Biochemist: The aspartate of an Asp-Ser-Gly motif, the signature of aspartic proteases, lies in this site. Our target is an acid protease from Flavobacteriales, possibly one domain of it, and our binder is a nanobody.

Target: MSLSIYEQDPFIIKCSILKTKHLTCKISINGVEGLFLVDSGASNSCIEIESEKKFKLDKYKKSYSASGAAKEKFDVLKSKKVEISHEKIVVEKLNFLLIDMKPINTAINESESIIVDGILGADFLVKKKVVLDYKKLTMTF

Starting nanobody: QVQLVESGGGLVQAGGSLRLSCAASGFTGNVINKAWYRQAPGKEREWVAAIIRFLGETKYADSVKGRFTISRDNAKNTVYLQMNSLKPEDTAVYYCYVVSGTLYWGQGTQVTVSA

The predicted pose of the binder on its target:
Amino acid sequence: MSLSIYEQDPFIIKCSILKTKHLTCKISINGVEGLFLVDSGASNSCIEIESEKKFKLDKYKKSYSASGAAKEKFDVLKSKKVEISHEKIVVEKLNFLLIDMKPINTAINESESIIVDGILGADFLVKKKVVLDYKKLTMTF
Amino acid sequence: QVQLVESGGGLVQAGGSLRLSCAASGFTGNVINKAWYRQAPGKEREWVAAIIRFLGETKYADSVKGRFTISRDNAKNTVYLQMNSLKPEDTAVYYCYVVSGTLYWGQGTQVTVSA
């Protein structure tokens, strides 16, 4: 029996650190490079909703209904599974929430000339068992 | 079960104030941001104010800076929008917005500012 659980070298992605001390990294979505905020506190990864054409996203809407006396309906925009790659190697497929990144980008732009395309959240970071190295400024998996 | 219940809208004269509330339940923890958006008739929905968790900061659209204040009461899971010095161009339906695991919108509350 072979137990070769280390046949593949780990992926190492270089990150940059913002003045707010948050990491950003470059990854490709459907082969198109984007800049992503790394945030383990975000349950789901997100992409700027106006970047649908840029990243060749297939979106769908999921509607939720509130129960009881309140007749609330929630529409959620998500991508279908998209390829995440680094240096042309597909590392994962993931569904992204499509959100308005303007509030986040407004905050970042006040101190830096940077626009992020989205957030890599816990769904990616946990699934890939990512190690964030703040000394080397790398994301490894 | 997730619920967003907005209240506090109404008719107000220019220069007046209103306080909007959004009571939220079912998604404490793991919140990316909480925000208010607004939509005037015939226009696209626009961002107004946000509490951004990972920055620990509040941010505002230029059109409302200095007049509007977003705040939260975590014990009540409620987000507020204090709107001061209201102008007729602030007339819109105001929506509560939460990103937590997924995206949630409230039904909206109408704010009408008369000249």

How do they meet?

Structural biologist: Every structure and binding change here is a computational prediction, not an observation. Numbering runs sequentially along each chain, without an antibody scheme. The nanobody's R53 forms a salt bridge with that aspartate, D39, and its F54 lies against target H22, L37 and I104. Binder W47, A50, I52 and K59 line the target's helix from K102 to E110.

Biochemist: The first step is N30R in CDR1. What is the net effect on binding?

Structural biologist: N30 only grazes target G41 and S43. No net effect is predicted, so the starting design remains the baseline. Arginine rests against G41, apparently to little advantage.

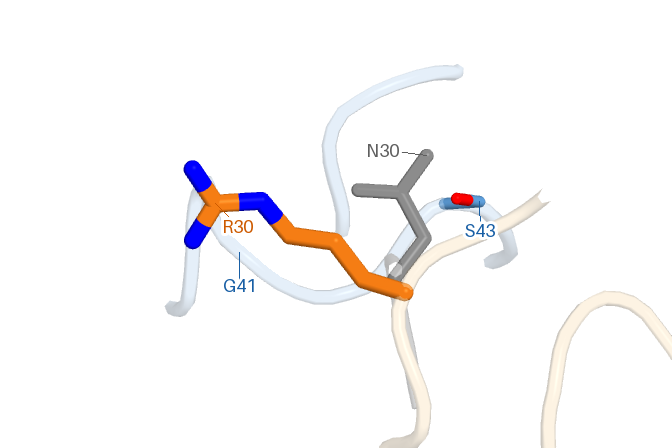
N30R beside target G41 and S43, with the old side chain gray, the new one orange and target residues blue. Here and below, any dashes link polar atoms that lie close in one sampled model; the discussion ignores those that don't recur across predictions.

Biochemist: Suppose we introduce G101S/T102G in CDR3. What happens?

Structural biologist: G101 brushes target S43, N44 and L97, while T102 leans on V76. Predicted binding improves, making this the baseline. Both new residues make only faint contact, but binder V2 and L4 reach target A66, and N30 gains a backbone hydrogen bond to target S43. The pair may let the nanobody settle differently.

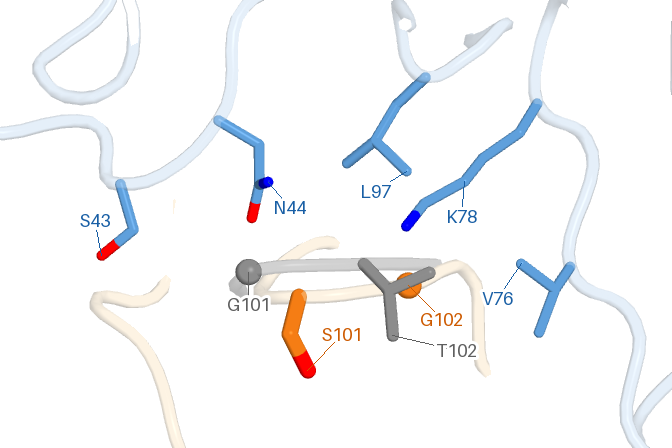
G101S/T102G with target S43, N44, V76 and L97.

Biochemist: Evaluate the effect of F54V/S101K on affinity.

Structural biologist: In this baseline, F54 of CDR2 contacts target H22, L37 and D39, and S101 skims N44 and L97. Computed affinity shows no discernible change, so neither mutation stays. Valine preserves a backbone hydrogen bond to H22 and packing against L37 and D39, which may suffice. Lysine hardly engages.

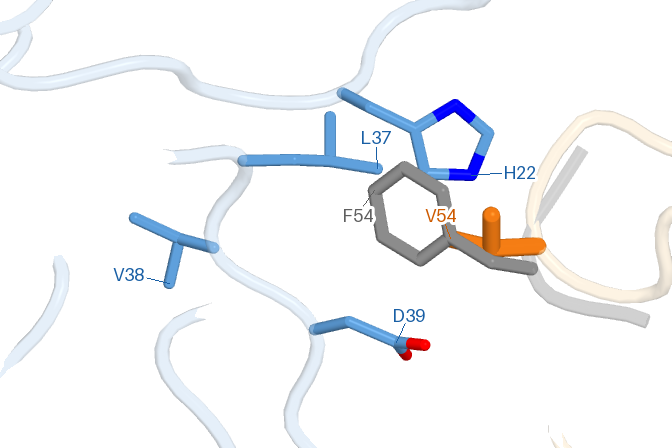
F54V with target H22, L37 and D39.

Biochemist: Is L55F/L103W worth synthesizing for tighter binding?

Structural biologist: L55 in CDR2 lightly touches target T20, H22 and A107; L103 in CDR3 sits against target L77, L97 and I99. No, it is predicted to bind worse. No reliable pose emerges, so crowding by the larger rings is only a guess.

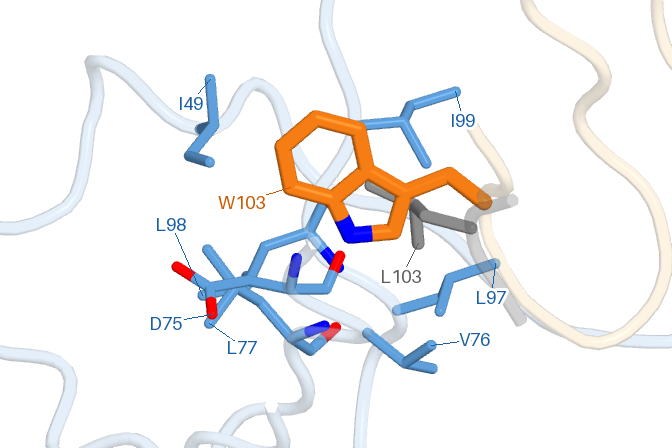
L103W with target L77, L97 and I99.

Biochemist: How would you describe the impact of L103P?

Structural biologist: It replaces that same leucine on the hydrophobic patch. The predicted impact is positive, and proline joins the baseline. It keeps target L97 and I99 while giving up L77. Binder F54 gains target I108, and Y104 leaves target A66. Proline restricts the backbone, so it may steady CDR3 while still offering a nonpolar surface.

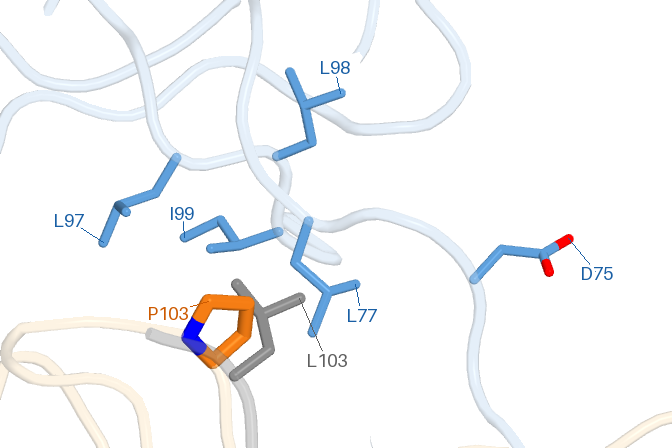
L103P with target L77, L97 and I99.

Biochemist: If you tried T58I, what would you anticipate?

Structural biologist: T58 in CDR2 has no lasting target contact. I expect essentially no change, and threonine stays. Isoleucine finds no partner either, and the loss of F54's contact with target I108 seems to cost little.

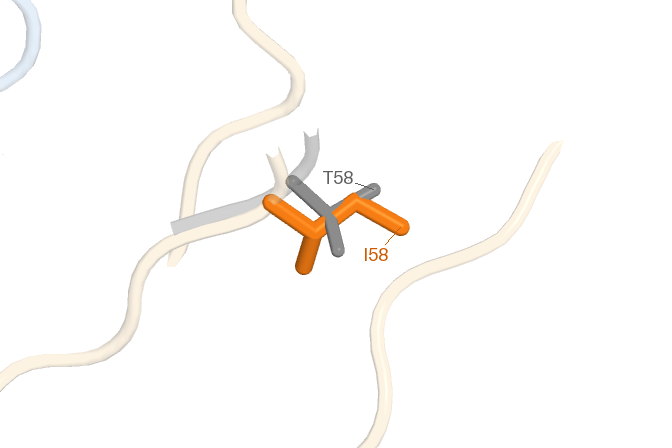
T58I, with no target residue near enough to draw.

Biochemist: What is the net effect of G29D/S100I?

Structural biologist: G29 in CDR1 just reaches target S43, and S100 in CDR3 grazes N44 and L97. The prediction is a net loss. Aspartate finds no steady partner, and isoleucine adds no real packing. Binder N30 loses its hydrogen bond to target S43, while Q107 gains one to target S67. These contacts offer no clear explanation.

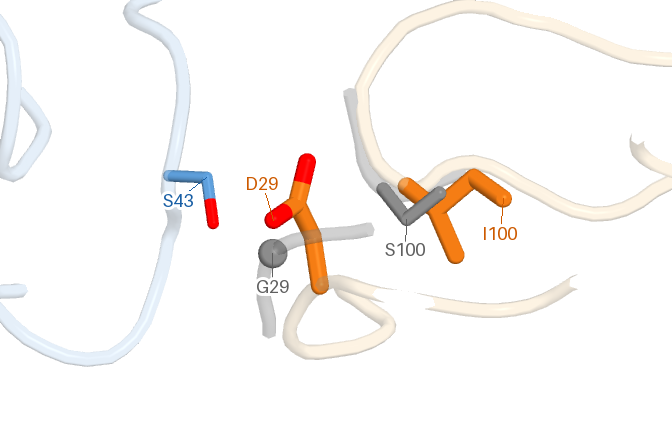
G29D/S100I with target S43.

Biochemist: Suppose F54W/S100D goes in. What happens to binding?

Structural biologist: F54 nestles among target H22, L37, I104 and I108, while S100 remains peripheral. Binding is expected to weaken. Tryptophan retains those contacts and adds target T20, and the new aspartate only brushes N44 and L97. Either mutation could be responsible, although two losses involving S100 hint that serine suits the loop.

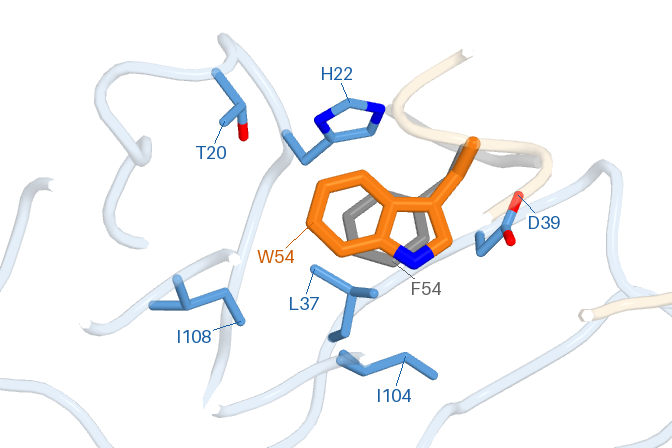
F54W with target T20, H22, L37, I104 and I108.

Biochemist: Evaluate N30F/K59D for affinity.

Structural biologist: N30 hydrogen-bonds to target G41 and S43. K59 in CDR2 lies along target A107 and forms a salt bridge with E110. Predicted affinity falls sharply, with no trustworthy pose to inspect. Aspartate would plausibly repel E110, and phenylalanine lacks asparagine's hydrogen-bonding amide, but their effects cannot be separated.

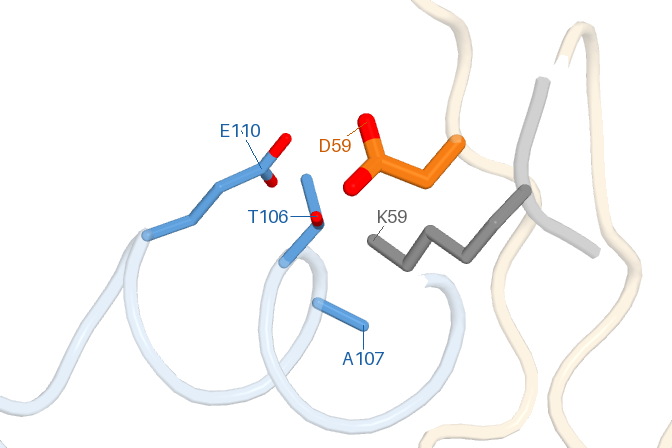
K59D with target T106, A107 and E110.

Biochemist: Is V99I worth making?

Structural biologist: V99 in CDR3 meets the target's I99. No, the model has it binding worse. Isoleucine keeps the same partner, while F54 loses target I108. That contact looked dispensable with T58I, so I suspect instead that the extra carbon fits poorly.

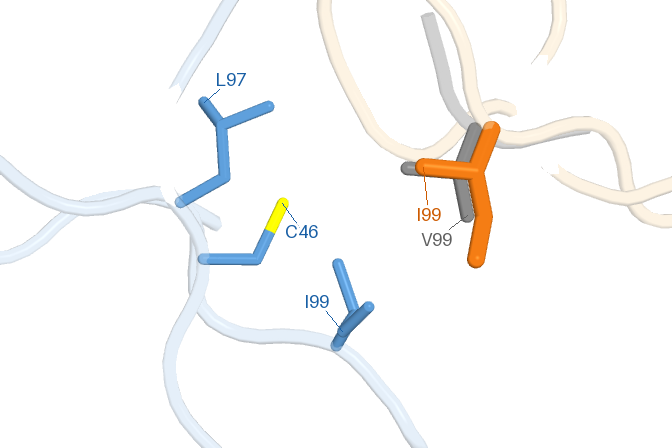
Binder V99I with target C46, L97 and I99.

Biochemist: What is the impact of L55Y/P103L?

Structural biologist: L55 now rests on target T20 and A107, and binder P103 on target L97 and I99. The predicted impact is strongly negative. Yet both replacements keep those partners, and tyrosine adds target I108, so local contacts don't explain it. Undoing the favorable proline probably contributes, and a ring at 55 may add strain.

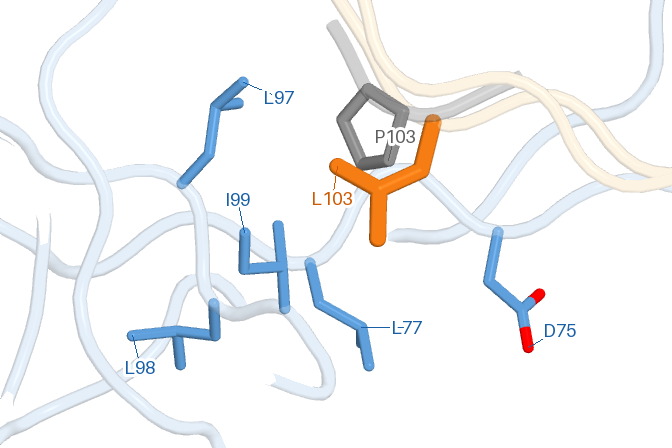
Binder P103L with target L77, L97 and I99.

Biochemist: What would you anticipate from N30L/L55G?

Structural biologist: N30 supplies the hydrogen bonds to target G41 and S43, and L55 covers T20 and A107. I expect a steep decline. The model settles on no dependable pose, but removing both a polar anchor and a hydrophobic side chain could explain it.

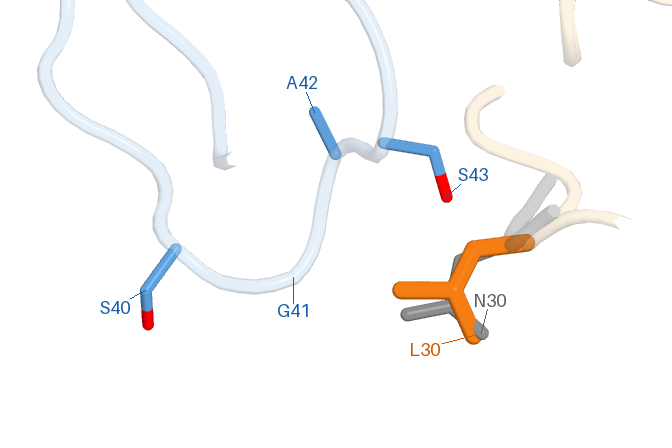
N30L laid onto the earlier design's pose, with target G41, A42 and S43.

Biochemist: What is the net effect of altering the baseline with G29Y/N33Q?

Structural biologist: Both are marginal CDR1 contacts, G29 near target S43 and N33 near target P103 and I104. No net effect is computed, so the baseline stands. Glutamine hydrogen-bonds to the target's D100 backbone and meets its P103, but tyrosine has no steady partner and N30 loses its bond to target S43. Gains and losses may cancel.

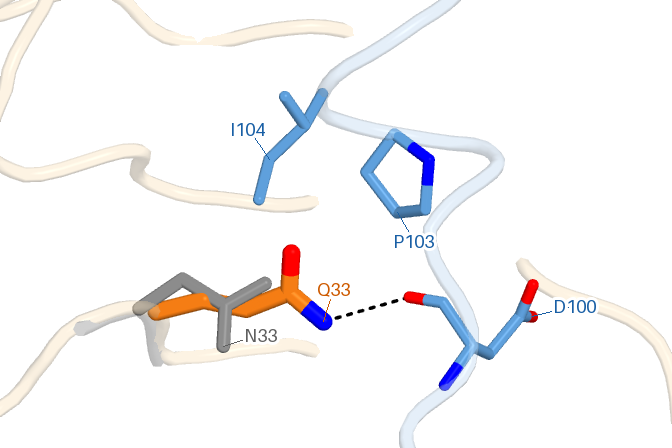
N33Q with target D100, P103 and I104.

Biochemist: Suppose we introduce N30L/F54M?

Structural biologist: N30 bonds to target G41 and S43, and F54 spans H22, L37, I104 and I108. Modelled binding weakens. Leucine keeps the backbone bond to S43 but loses the bond to G41. Methionine holds H22 and L37 and adds D39, but leaves both isoleucines. Either loss might matter.

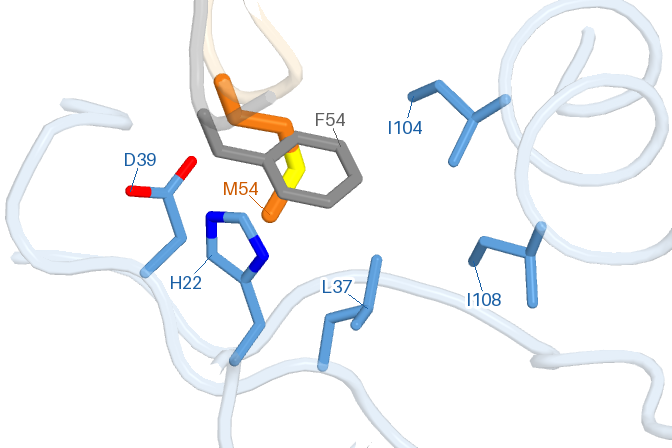
F54M with target H22, L37, D39, I104 and I108.

Biochemist: Evaluate the effect of N33M/E57K on affinity.

Structural biologist: N33 scarcely reaches target P103 and I104, and E57 in CDR2 has no stable contact. Predicted affinity increases, and both mutations are kept. Methionine presses against target P103, while lysine forms a salt bridge with E110. Binder F54 trades target I108 for D39 and I119, and R53 loses its bridge to D39. Better nonpolar packing, better charge matching or both may account for the gain.

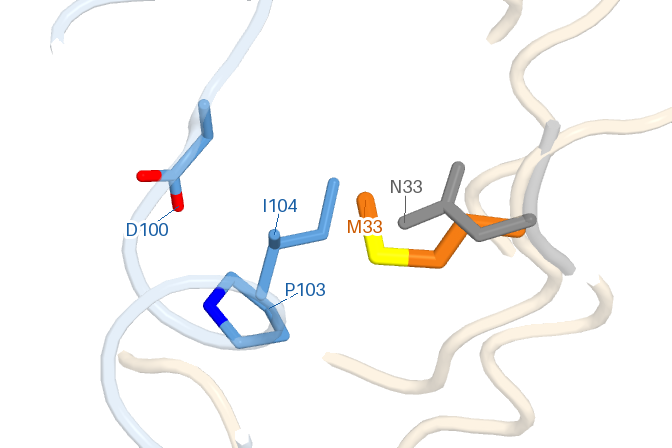
N33M with target D100, P103 and I104.

Biochemist: Which design comes out best overall?

Structural biologist: The one carrying N33M/E57K/G101S/T102G/L103P, predicted to bind far better than the start, with a confidently modelled interface.

Its sequence: QVQLVESGGGLVQAGGSLRLSCAASGFTGNVIMKAWYRQAPGKEREWVAAIIRFLGKTKYADSVKGRFTISRDNAKNTVYLQMNSLKPEDTAVYYCYVVSSGPYWGQGTQVTVSA

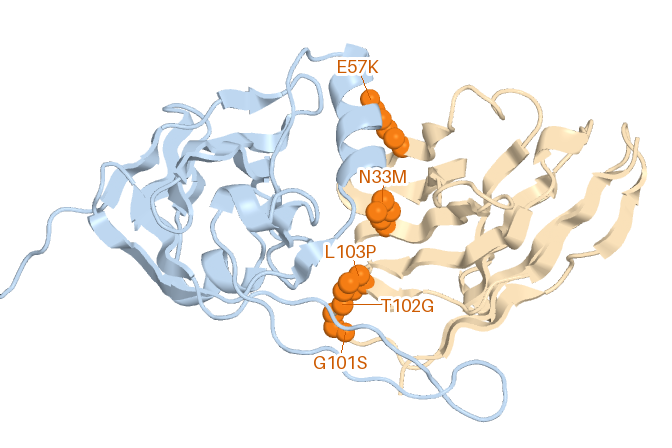
The final complex, with the target pale blue, the binder pale orange and side chains that differ from the start as orange spheres.

Biochemist: So what does this target want from a binder?

Structural biologist: The predictions favor nonpolar cover for the target's helix around P103, supplied by binder M33, W47, A50 and I52, with lysines at 57 and 59 facing target E110. Against target I99 they favor compact side chains, binder V99 and P103, with serine at 101 and glycine at 102 in the loop between. Hydrophobic F54 and L55 cover the area around target H22, while binder N30, Y37 and Y97 provide hydrogen bonds at target G41, S43 and D100.

They argue against enlarging binder V99 to isoleucine or restoring leucine at 103. More tentatively, because these mutations come in pairs, they disfavor an acid at 59, leucine or phenylalanine at 30, and replacing L55 or S100.